The target is a SpoIIAA-like protein from Alphaproteobacteria, possibly one domain of a longer chain. The binder is a nanobody, a single antibody domain that reaches its target mainly through three loops, CDR1, CDR2 and CDR3. Residues are numbered sequentially along each chain. No laboratory measurement stands behind what follows: the structures and the effects on binding are all computed.

Target sequence: MTFTVTHDPANFAACLTHVGPVDAEEILASRQELREVAVSRSVRGVLINISDATITAEPVQIIDNVQGLVDELAPGTKLAFVSKAADQETVSMIVATVAHSSGRKVGQFHELEKALGWIRLDWDAAVAAGFVPIAN

Starting design: QVQLVESGGGLVQPGGSLRLSCAASGSVSGMFFVGWYRQAPGEQRESVASMLNNGSTNYADSVKGRFTISRDNAKNTVALQMNSLKPEDTAVYYCHAFEARRSRNGHYWGQGTQVTVSS

Structure prediction before any mutation:
Amino acid sequence: MTFTVTHDPANFAACLTHVGPVDAEEILASRQELREVAVSRSVRGVLINISDATITAEPVQIIDNVQGLVDELAPGTKLAFVSKAADQETVSMIVATVAHSSGRKVGQFHELEKALGWIRLDWDAAVAAGFVPIAN
Amino acid sequence: QVQLVESGGGLVQPGGSLRLSCAASGSVSGMFFVGWYRQAPGEQRESVASMLNNGSTNYADSVKGRFTISRDNAKNTVALQMNSLKPEDTAVYYCHAFEARRSRNGHYWGQGTQVTVSS
């Protein structure tokens, strides 16, 4: 399938968007490209949008991808995850669990603009403004 | 450190059943992800069944309806009930777990147990 990685300088973000079926090969390739953009542009956060995707990768492959991403990003870089509410609950739980257990600031959203807004704000300001990362 | 030990493999005729068991040891009181993988000679390792700690299960299409994964969190054990076995199910079966711990995450694999289905 197809993914796109873009830099959004107005929001200090590197944004990965998946569309359609997403297998293990796409997860690995997209993570590498996302990391390259995030590091070279010194972003505040990375955003992964799967609202229009169907994750076909196995749960362990998703776990490894999130763990690898958390390990590769600079300390303090936020991770925002944008998904549909009902169809992606398992993927969302994996992301939250792995990122939280690794100490990463992670936010889960169902709307792209809320995720971008959260990346613009520091953690303490985001919590005070009512943007709360999804906890497990 | 978690160690995983599989048991229950062996020889069985087509149409038969086996129950694989995986005992976890060490200090882990619960595992976020558990699963069974298999690998036949010359083939890539493939996922057979998995379960997250919220009870969500995933099965390969080739075993759906025939295999059932279950777990006992109090004993840190995982089982794979394999029914209606076919020669195509012949493989080494591996227990796998992922521990989500504060400050450290980790994967653990068992040594594998052979399942042979022959006519």

In its modelled pose, the starting design sits on a mostly helical surface of the target, formed by residues 59–67 and 90–102, with E58 in a neighbouring loop. Two CDR1 phenylalanines lie against it: F32 on the target's I63, M93, I94 and T97, and F33 on P59, V60 and I63. From CDR2, L52 rests on M93 and I94, N54 on M93, and S56 hydrogen-bonds to T90. CDR3 supplies F98 against I63, N105 hydrogen-bonded to Q67, S101 and S102, and H107 hydrogen-bonded to D64. The backbone of S103 pairs with the backbone of the target's S101. The site is thus a greasy centre with polar groups towards one side.

The first round combines N54→G + S56→R + F98→L. The binder's N54 lies on M93, S56 hydrogen-bonds to T90, and F98 covers I63. If these substitutions go ahead, the starting design is predicted to remain the better binder of the target. The model finds no placement of the variant it trusts, so no new contacts can be read. One plausible reason is that glycine gives up the side chain that met M93, but the three changes are not separated. The starting design stays the best so far.

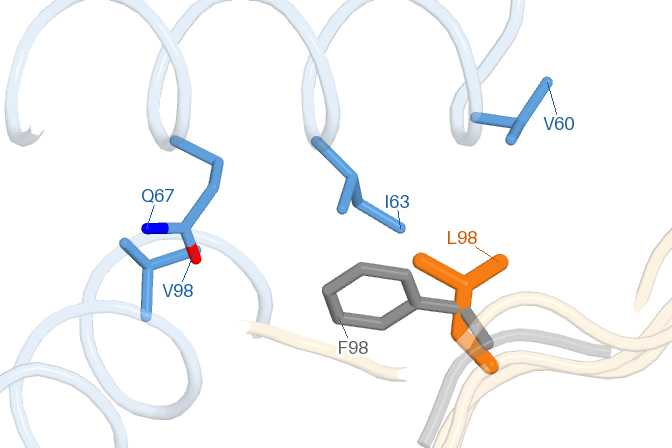
F98→L in CDR3, with the old side chain in gray, the new one in orange and the target's V60, I63, Q67 and V98 in blue. Here and below, any dashes link polar atoms that lie close in one sampled model; the discussion ignores those that don't recur across predictions.

The next round takes F32→Y + N53→S + F98→W. F32 spans I63, M93, I94 and T97; N53, in CDR2, only grazes M93; F98 sits on I63. The triple variant's affinity for the target is estimated to be lower than that of the best design so far. Again the pose is too uncertain to interpret. Tyrosine would bring a hydroxyl group to a largely apolar patch, which may count against it, though either partner could also be responsible. Nothing is carried forward.

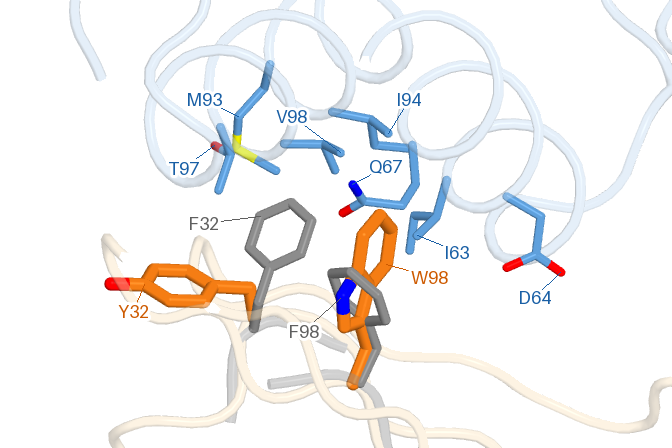
F32→Y and F98→W, laid onto the earlier design's pose, near the target's I63, M93, I94 and T97.

Now N58→S + N105→G. N58, in CDR2, just reaches P59, while N105, in CDR3, hydrogen-bonds to Q67, S101 and S102 and also lies against Q67. This pair vs. the best design so far: weaker, by the model's prediction. The new pose is not reliable, but glycine has no side chain with which to replace asparagine's hydrogen bonds, and that is a likely part of the loss. The starting design still leads.

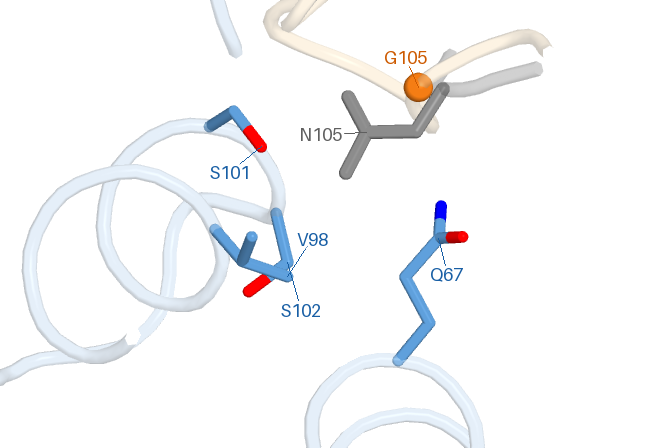
N105→G in CDR3, beside the target's Q67, V98, S101 and S102.

The fourth round tries N53→K + R101→K. Both residues are peripheral: N53 brushes M93, and R101, in CDR3, brushes S101. For this pair, the model expects binding to hold. K53 finds no lasting partner on the target, and K101 skims S101 much as arginine did. With so little contact before or after, a small effect is unsurprising. The starting design is kept.

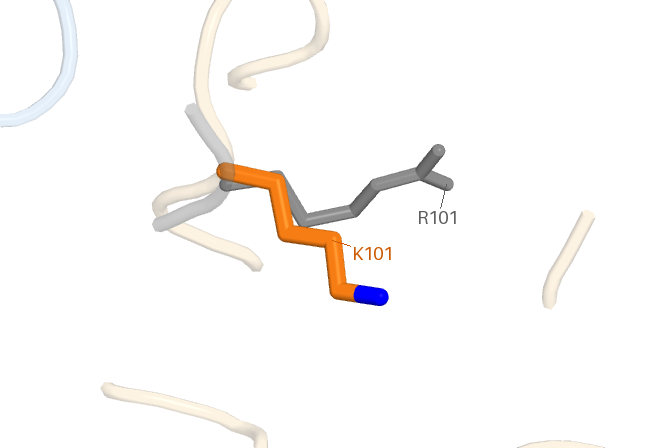
R101→K in CDR3, where no target residue lies close enough to be drawn.

A single substitution follows, F32→L, at the CDR1 residue that covers I63, M93, I94 and T97. If it goes ahead, the best design so far is predicted to be outperformed by a wide margin as a binder of the target. L32 still touches I63, M93 and T97 but no longer I94. The gain therefore does not come from more contacts; a smaller, flexible aliphatic side chain may simply suit this patch better than a flat ring. The L32 design becomes the best so far.

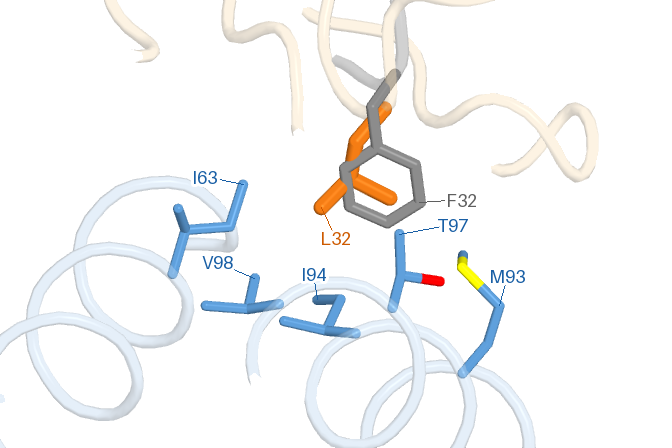
F32→L in CDR1, against the target's I63, M93, I94 and T97.

On that background comes L52→N + N53→T + R101→K. L52 now touches P59 as well as M93 and I94; N53 and R101 make only glancing contact with M93 and S101. The triple variant's affinity is estimated to be far lower than that of the best design so far. The model no longer places it with confidence. Polar asparagine is a poor match for the greasy surface under L52, which may explain much of the fall, although the changes were made together. The L32 design stands.

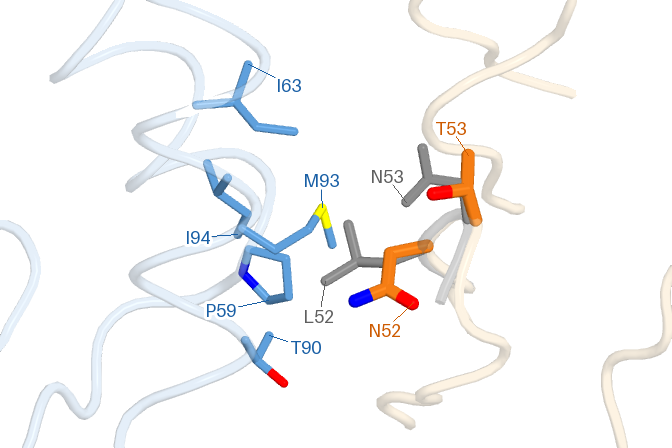
L52→N and N53→T in CDR2, laid onto the earlier design's pose, near the target's P59, M93 and I94.

Position 32 changes again in L32→Y + R101→F. L32 rests on I63, M93 and T97, and R101 skims S101. The pair vs. the best design so far: much weaker, as predicted. No dependable pose emerges. As before, tyrosine's polar hydroxyl may be unwelcome in this apolar pocket, but the phenylalanine at 101 cannot be cleared of blame. The L32 design remains in place.

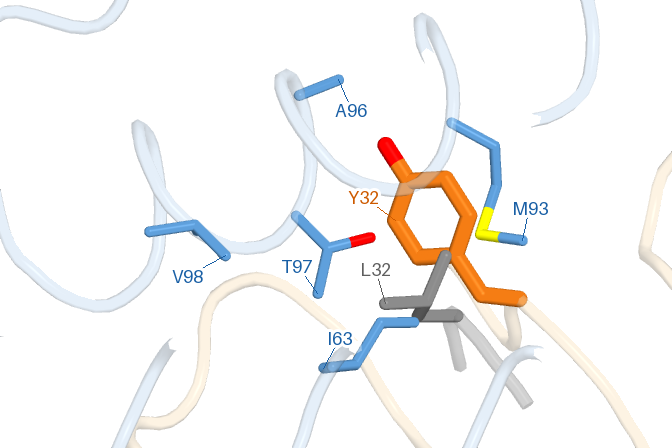
L32→Y in CDR1, near the target's I63, M93 and T97.

The other CDR1 phenylalanine is replaced in F33→L + A100→R. F33 covers P59, V60 and I63; A100, in CDR3, lies close to T97 and S101 with little contact. For this pair, the model expects binding to fall steeply. Yet L33 keeps all three of F33's contacts, R100 settles on T97, and L52 gains T90. The contact list does not explain the drop. A cost from placing a charged arginine beside a largely apolar surface is possible, but unproven. Neither change is kept.

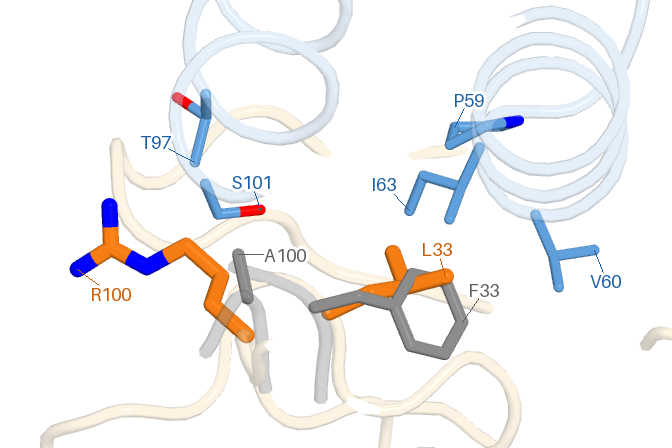
F33→L and A100→R, near the target's P59, V60, I63, T97 and S101.

F33→L returns in new company: F33→L + L52→V + S56→Y. F33 touches P59, V60 and I63; L52 touches P59, M93 and I94; S56 just meets T90. If all three go ahead, the best design so far is predicted to be clearly outperformed, by a large margin. L33 again holds F33's contacts, V52 rests on P59, T90 and I94, and Y56 reaches across P59 and T90. N54 also gains a hydrogen bond to T90, and the backbone pairing between S103 and S101 reappears. Tyrosine's larger surface probably helps, but the credit cannot be divided. All three substitutions are carried forward.

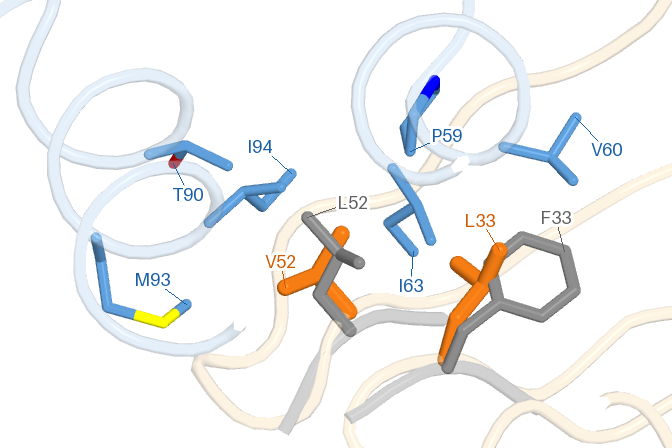
F33→L and L52→V, over the target's P59, V60, I63, T90, M93 and I94.

CDR3 is next, with F98→L + S103→I + N105→D. F98 covers I63, the backbone of S103 pairs with that of S101, and N105 hydrogen-bonds to Q67, S101 and S102. The variant's affinity is estimated to be far lower than that of the best design so far. L98 stays on I63, and I103 packs against I63, Q67 and V98, but the S103 backbone pairing goes and D105 has no stable partner. V52 and N53 gain M93, and R104 forms a salt bridge with the target's D71. These additions evidently do not compensate in the model; losing N105's hydrogen bonds is a likely contributor. The previous best is retained.

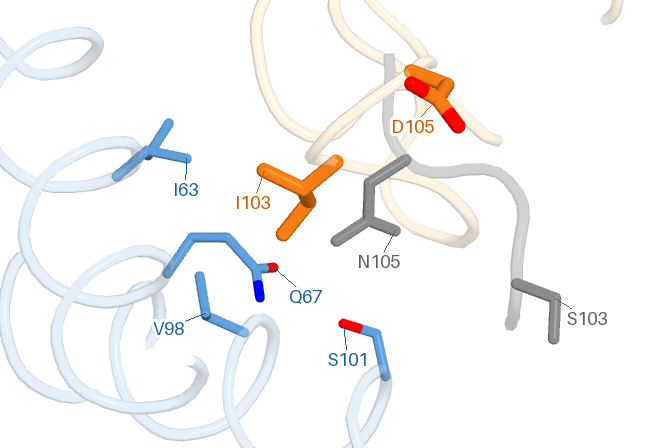
S103→I and N105→D, with the old binder laid onto the new pose, near the target's I63, Q67, V98 and S101.

Three residues at the margins change in S50→A + H96→W + R101→S. S50, in CDR2, is just within reach of P59; H96, in CDR3, is similarly close to V60; R101 skims S101. The trio vs. the best design so far: much weaker, according to the model. W96 now lies firmly on V60, A50 has no lasting contact, and S101 of the binder still skims S101 of the target. The contacts give no clear reason, though the bulk of tryptophan may disturb the fit around it. The set is dropped.

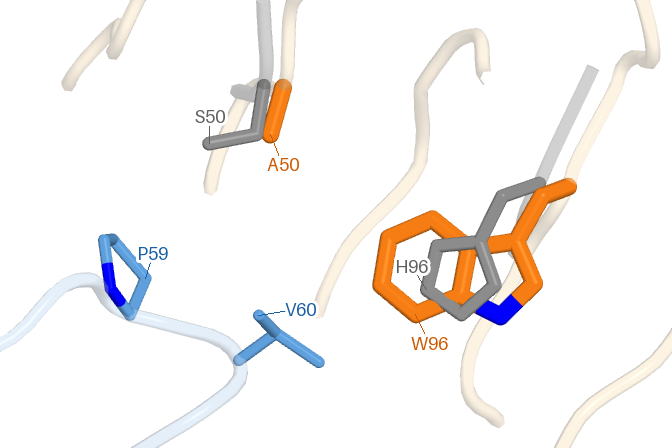
H96→W and S50→A, near the target's P59 and V60.

H107→K stands alone. H107, in CDR3, hydrogen-bonds to D64, an acidic residue. For this substitution, the model expects binding to fall sharply. K107 does form a salt bridge with D64, so the contact itself offers no explanation. Opposite charges meeting are not enough here; perhaps lysine's long, flexible chain is costly to hold in place. Histidine stays.

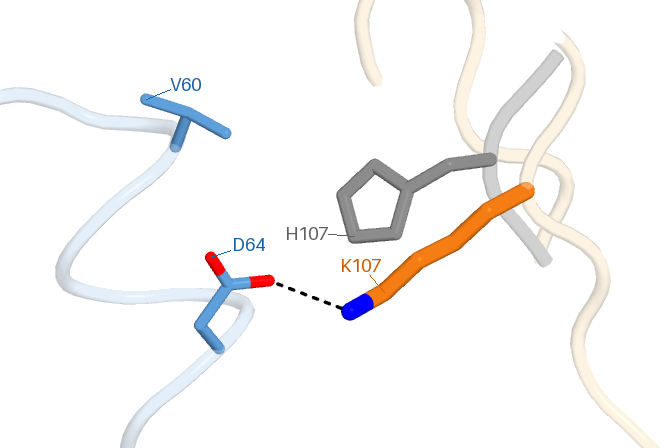
H107→K in CDR3, facing the target's D64, with V60 nearby.

Another single change, V52→F, tests a larger side chain in CDR2, where V52 touches P59, T90 and I94. If it goes ahead, the best design so far is predicted to remain much the better binder of the target. F52 gains M93 and keeps T90 and I94 but leaves P59. Around it, L33 loses V60, Y56 loses P59, and N54 loses its hydrogen bond to T90. The ring is probably too bulky for its neighbours to keep their places. Valine is kept.

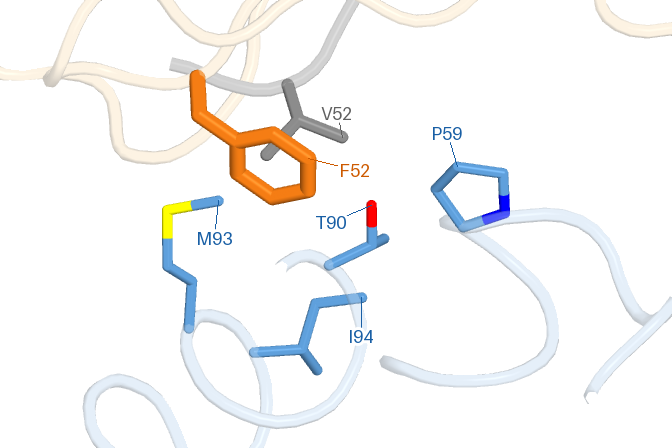
V52→F in CDR2, over the target's P59, T90, M93 and I94.

The following round joins L33→R + Y56→W + R101→K. L33 covers P59, V60 and I63, Y56 rests on P59 and T90, and R101 brushes S101. The variant's affinity is estimated to be far below that of the best design so far. Its pose is not trustworthy. A positive charge at 33 would face an apolar patch, a likely source of trouble, but the contribution of tryptophan is unknown. The best design is unchanged.

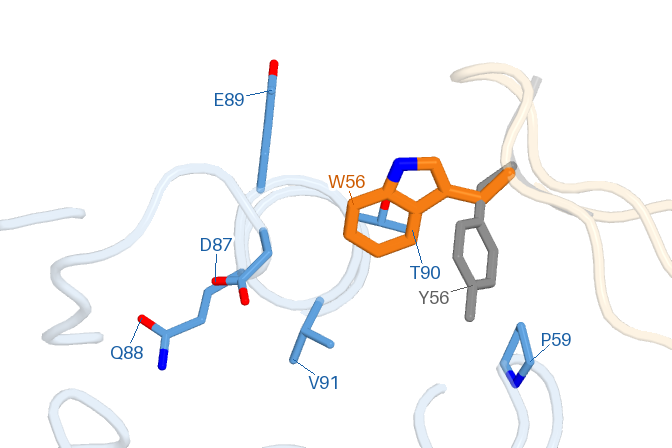
Y56→W in CDR2, laid onto the earlier design's pose, near the target's P59 and T90.

CDR2 is altered twice in N53→I + N58→Y. N53 barely meets M93, and N58 lies on P59. The pair vs. the best design so far: stronger, in the model's prediction. I53 now packs properly on M93, and Y58 covers both E58 and P59. Greasier, larger side chains probably make better use of this apolar edge, though the two effects are not separated. Both are carried forward.

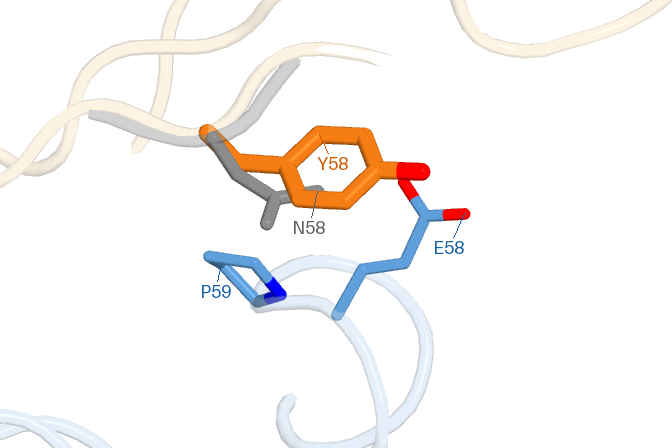
N58→Y in CDR2, beside the target's E58 and P59.

Last comes S50→E, at the CDR2 residue that lightly touches P59. For this substitution, the model expects binding to hold. E50 packs on P59 and V60 and its side chain hydrogen-bonds to the backbone of V60, but it also brings a negative charge close to the target's E58. The new contacts and that repulsion may roughly cancel. S50 is retained.

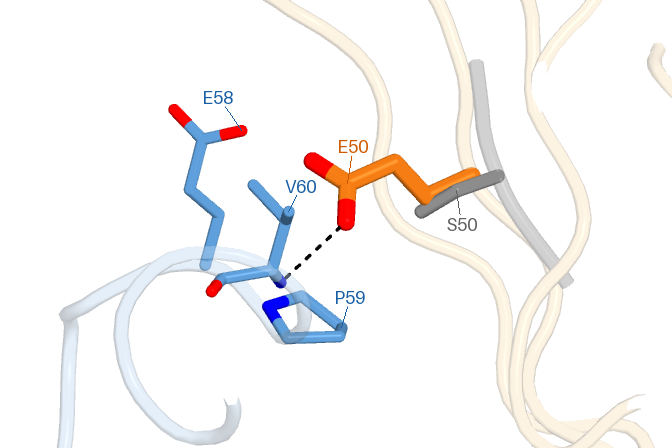
S50→E in CDR2, near the target's E58, P59 and V60.

The overall best is therefore the design that gained I53 and Y58, predicted to bind far better than the start. It differs from it by F32→L, F33→L, L52→V, N53→I, S56→Y and N58→Y.

Final design: QVQLVESGGGLVQPGGSLRLSCAASGSVSGMLLVGWYRQAPGEQRESVASMVINGYTYYADSVKGRFTISRDNAKNTVALQMNSLKPEDTAVYYCHAFEARRSRNGHYWGQGTQVTVSS

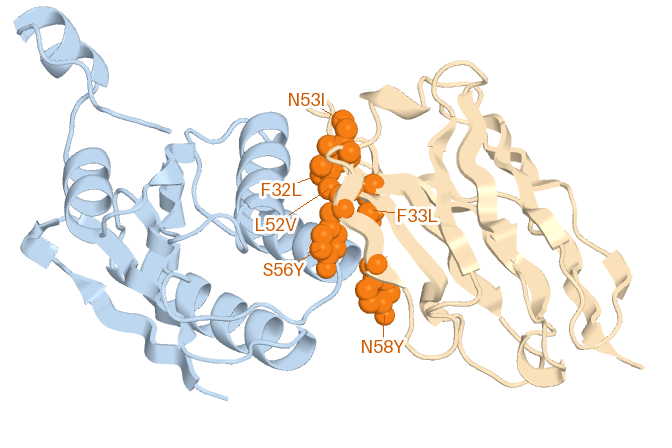
The whole final complex, with the target in pale blue, the binder in pale orange and the side chains that differ from the start as orange spheres.

What the predictions favor is a compact, greasy centre framed by well-placed polar groups. At 32, leucine on I63, M93 and T97 is preferred to phenylalanine, the clearest lesson because it was tested alone; tyrosine appears only in losing combinations. At 33, leucine and phenylalanine make the same contacts, and leucine occurs in both a losing and a winning set, so its own value is uncertain; arginine looks risky. Position 52 favors a modest aliphatic such as valine: phenylalanine alone is costly, and asparagine fails in company. Isoleucine at 53 and tyrosines at 56 and 58 extend the cover over M93, P59, T90 and E58, though each arrived with partners.

In CDR3, the predictions favor keeping F98 on I63, N105 on Q67, S101 and S102, and H107 on D64. Replacements at 98 and 105 lost only in combinations, whereas lysine at 107 lost by itself, even with a salt bridge. Position 101 matters less, since lysine there is tolerated alongside K53. Above all, this target seems to want side chains that fit: extra bulk, charge or even extra contacts do not reliably bring a predicted gain.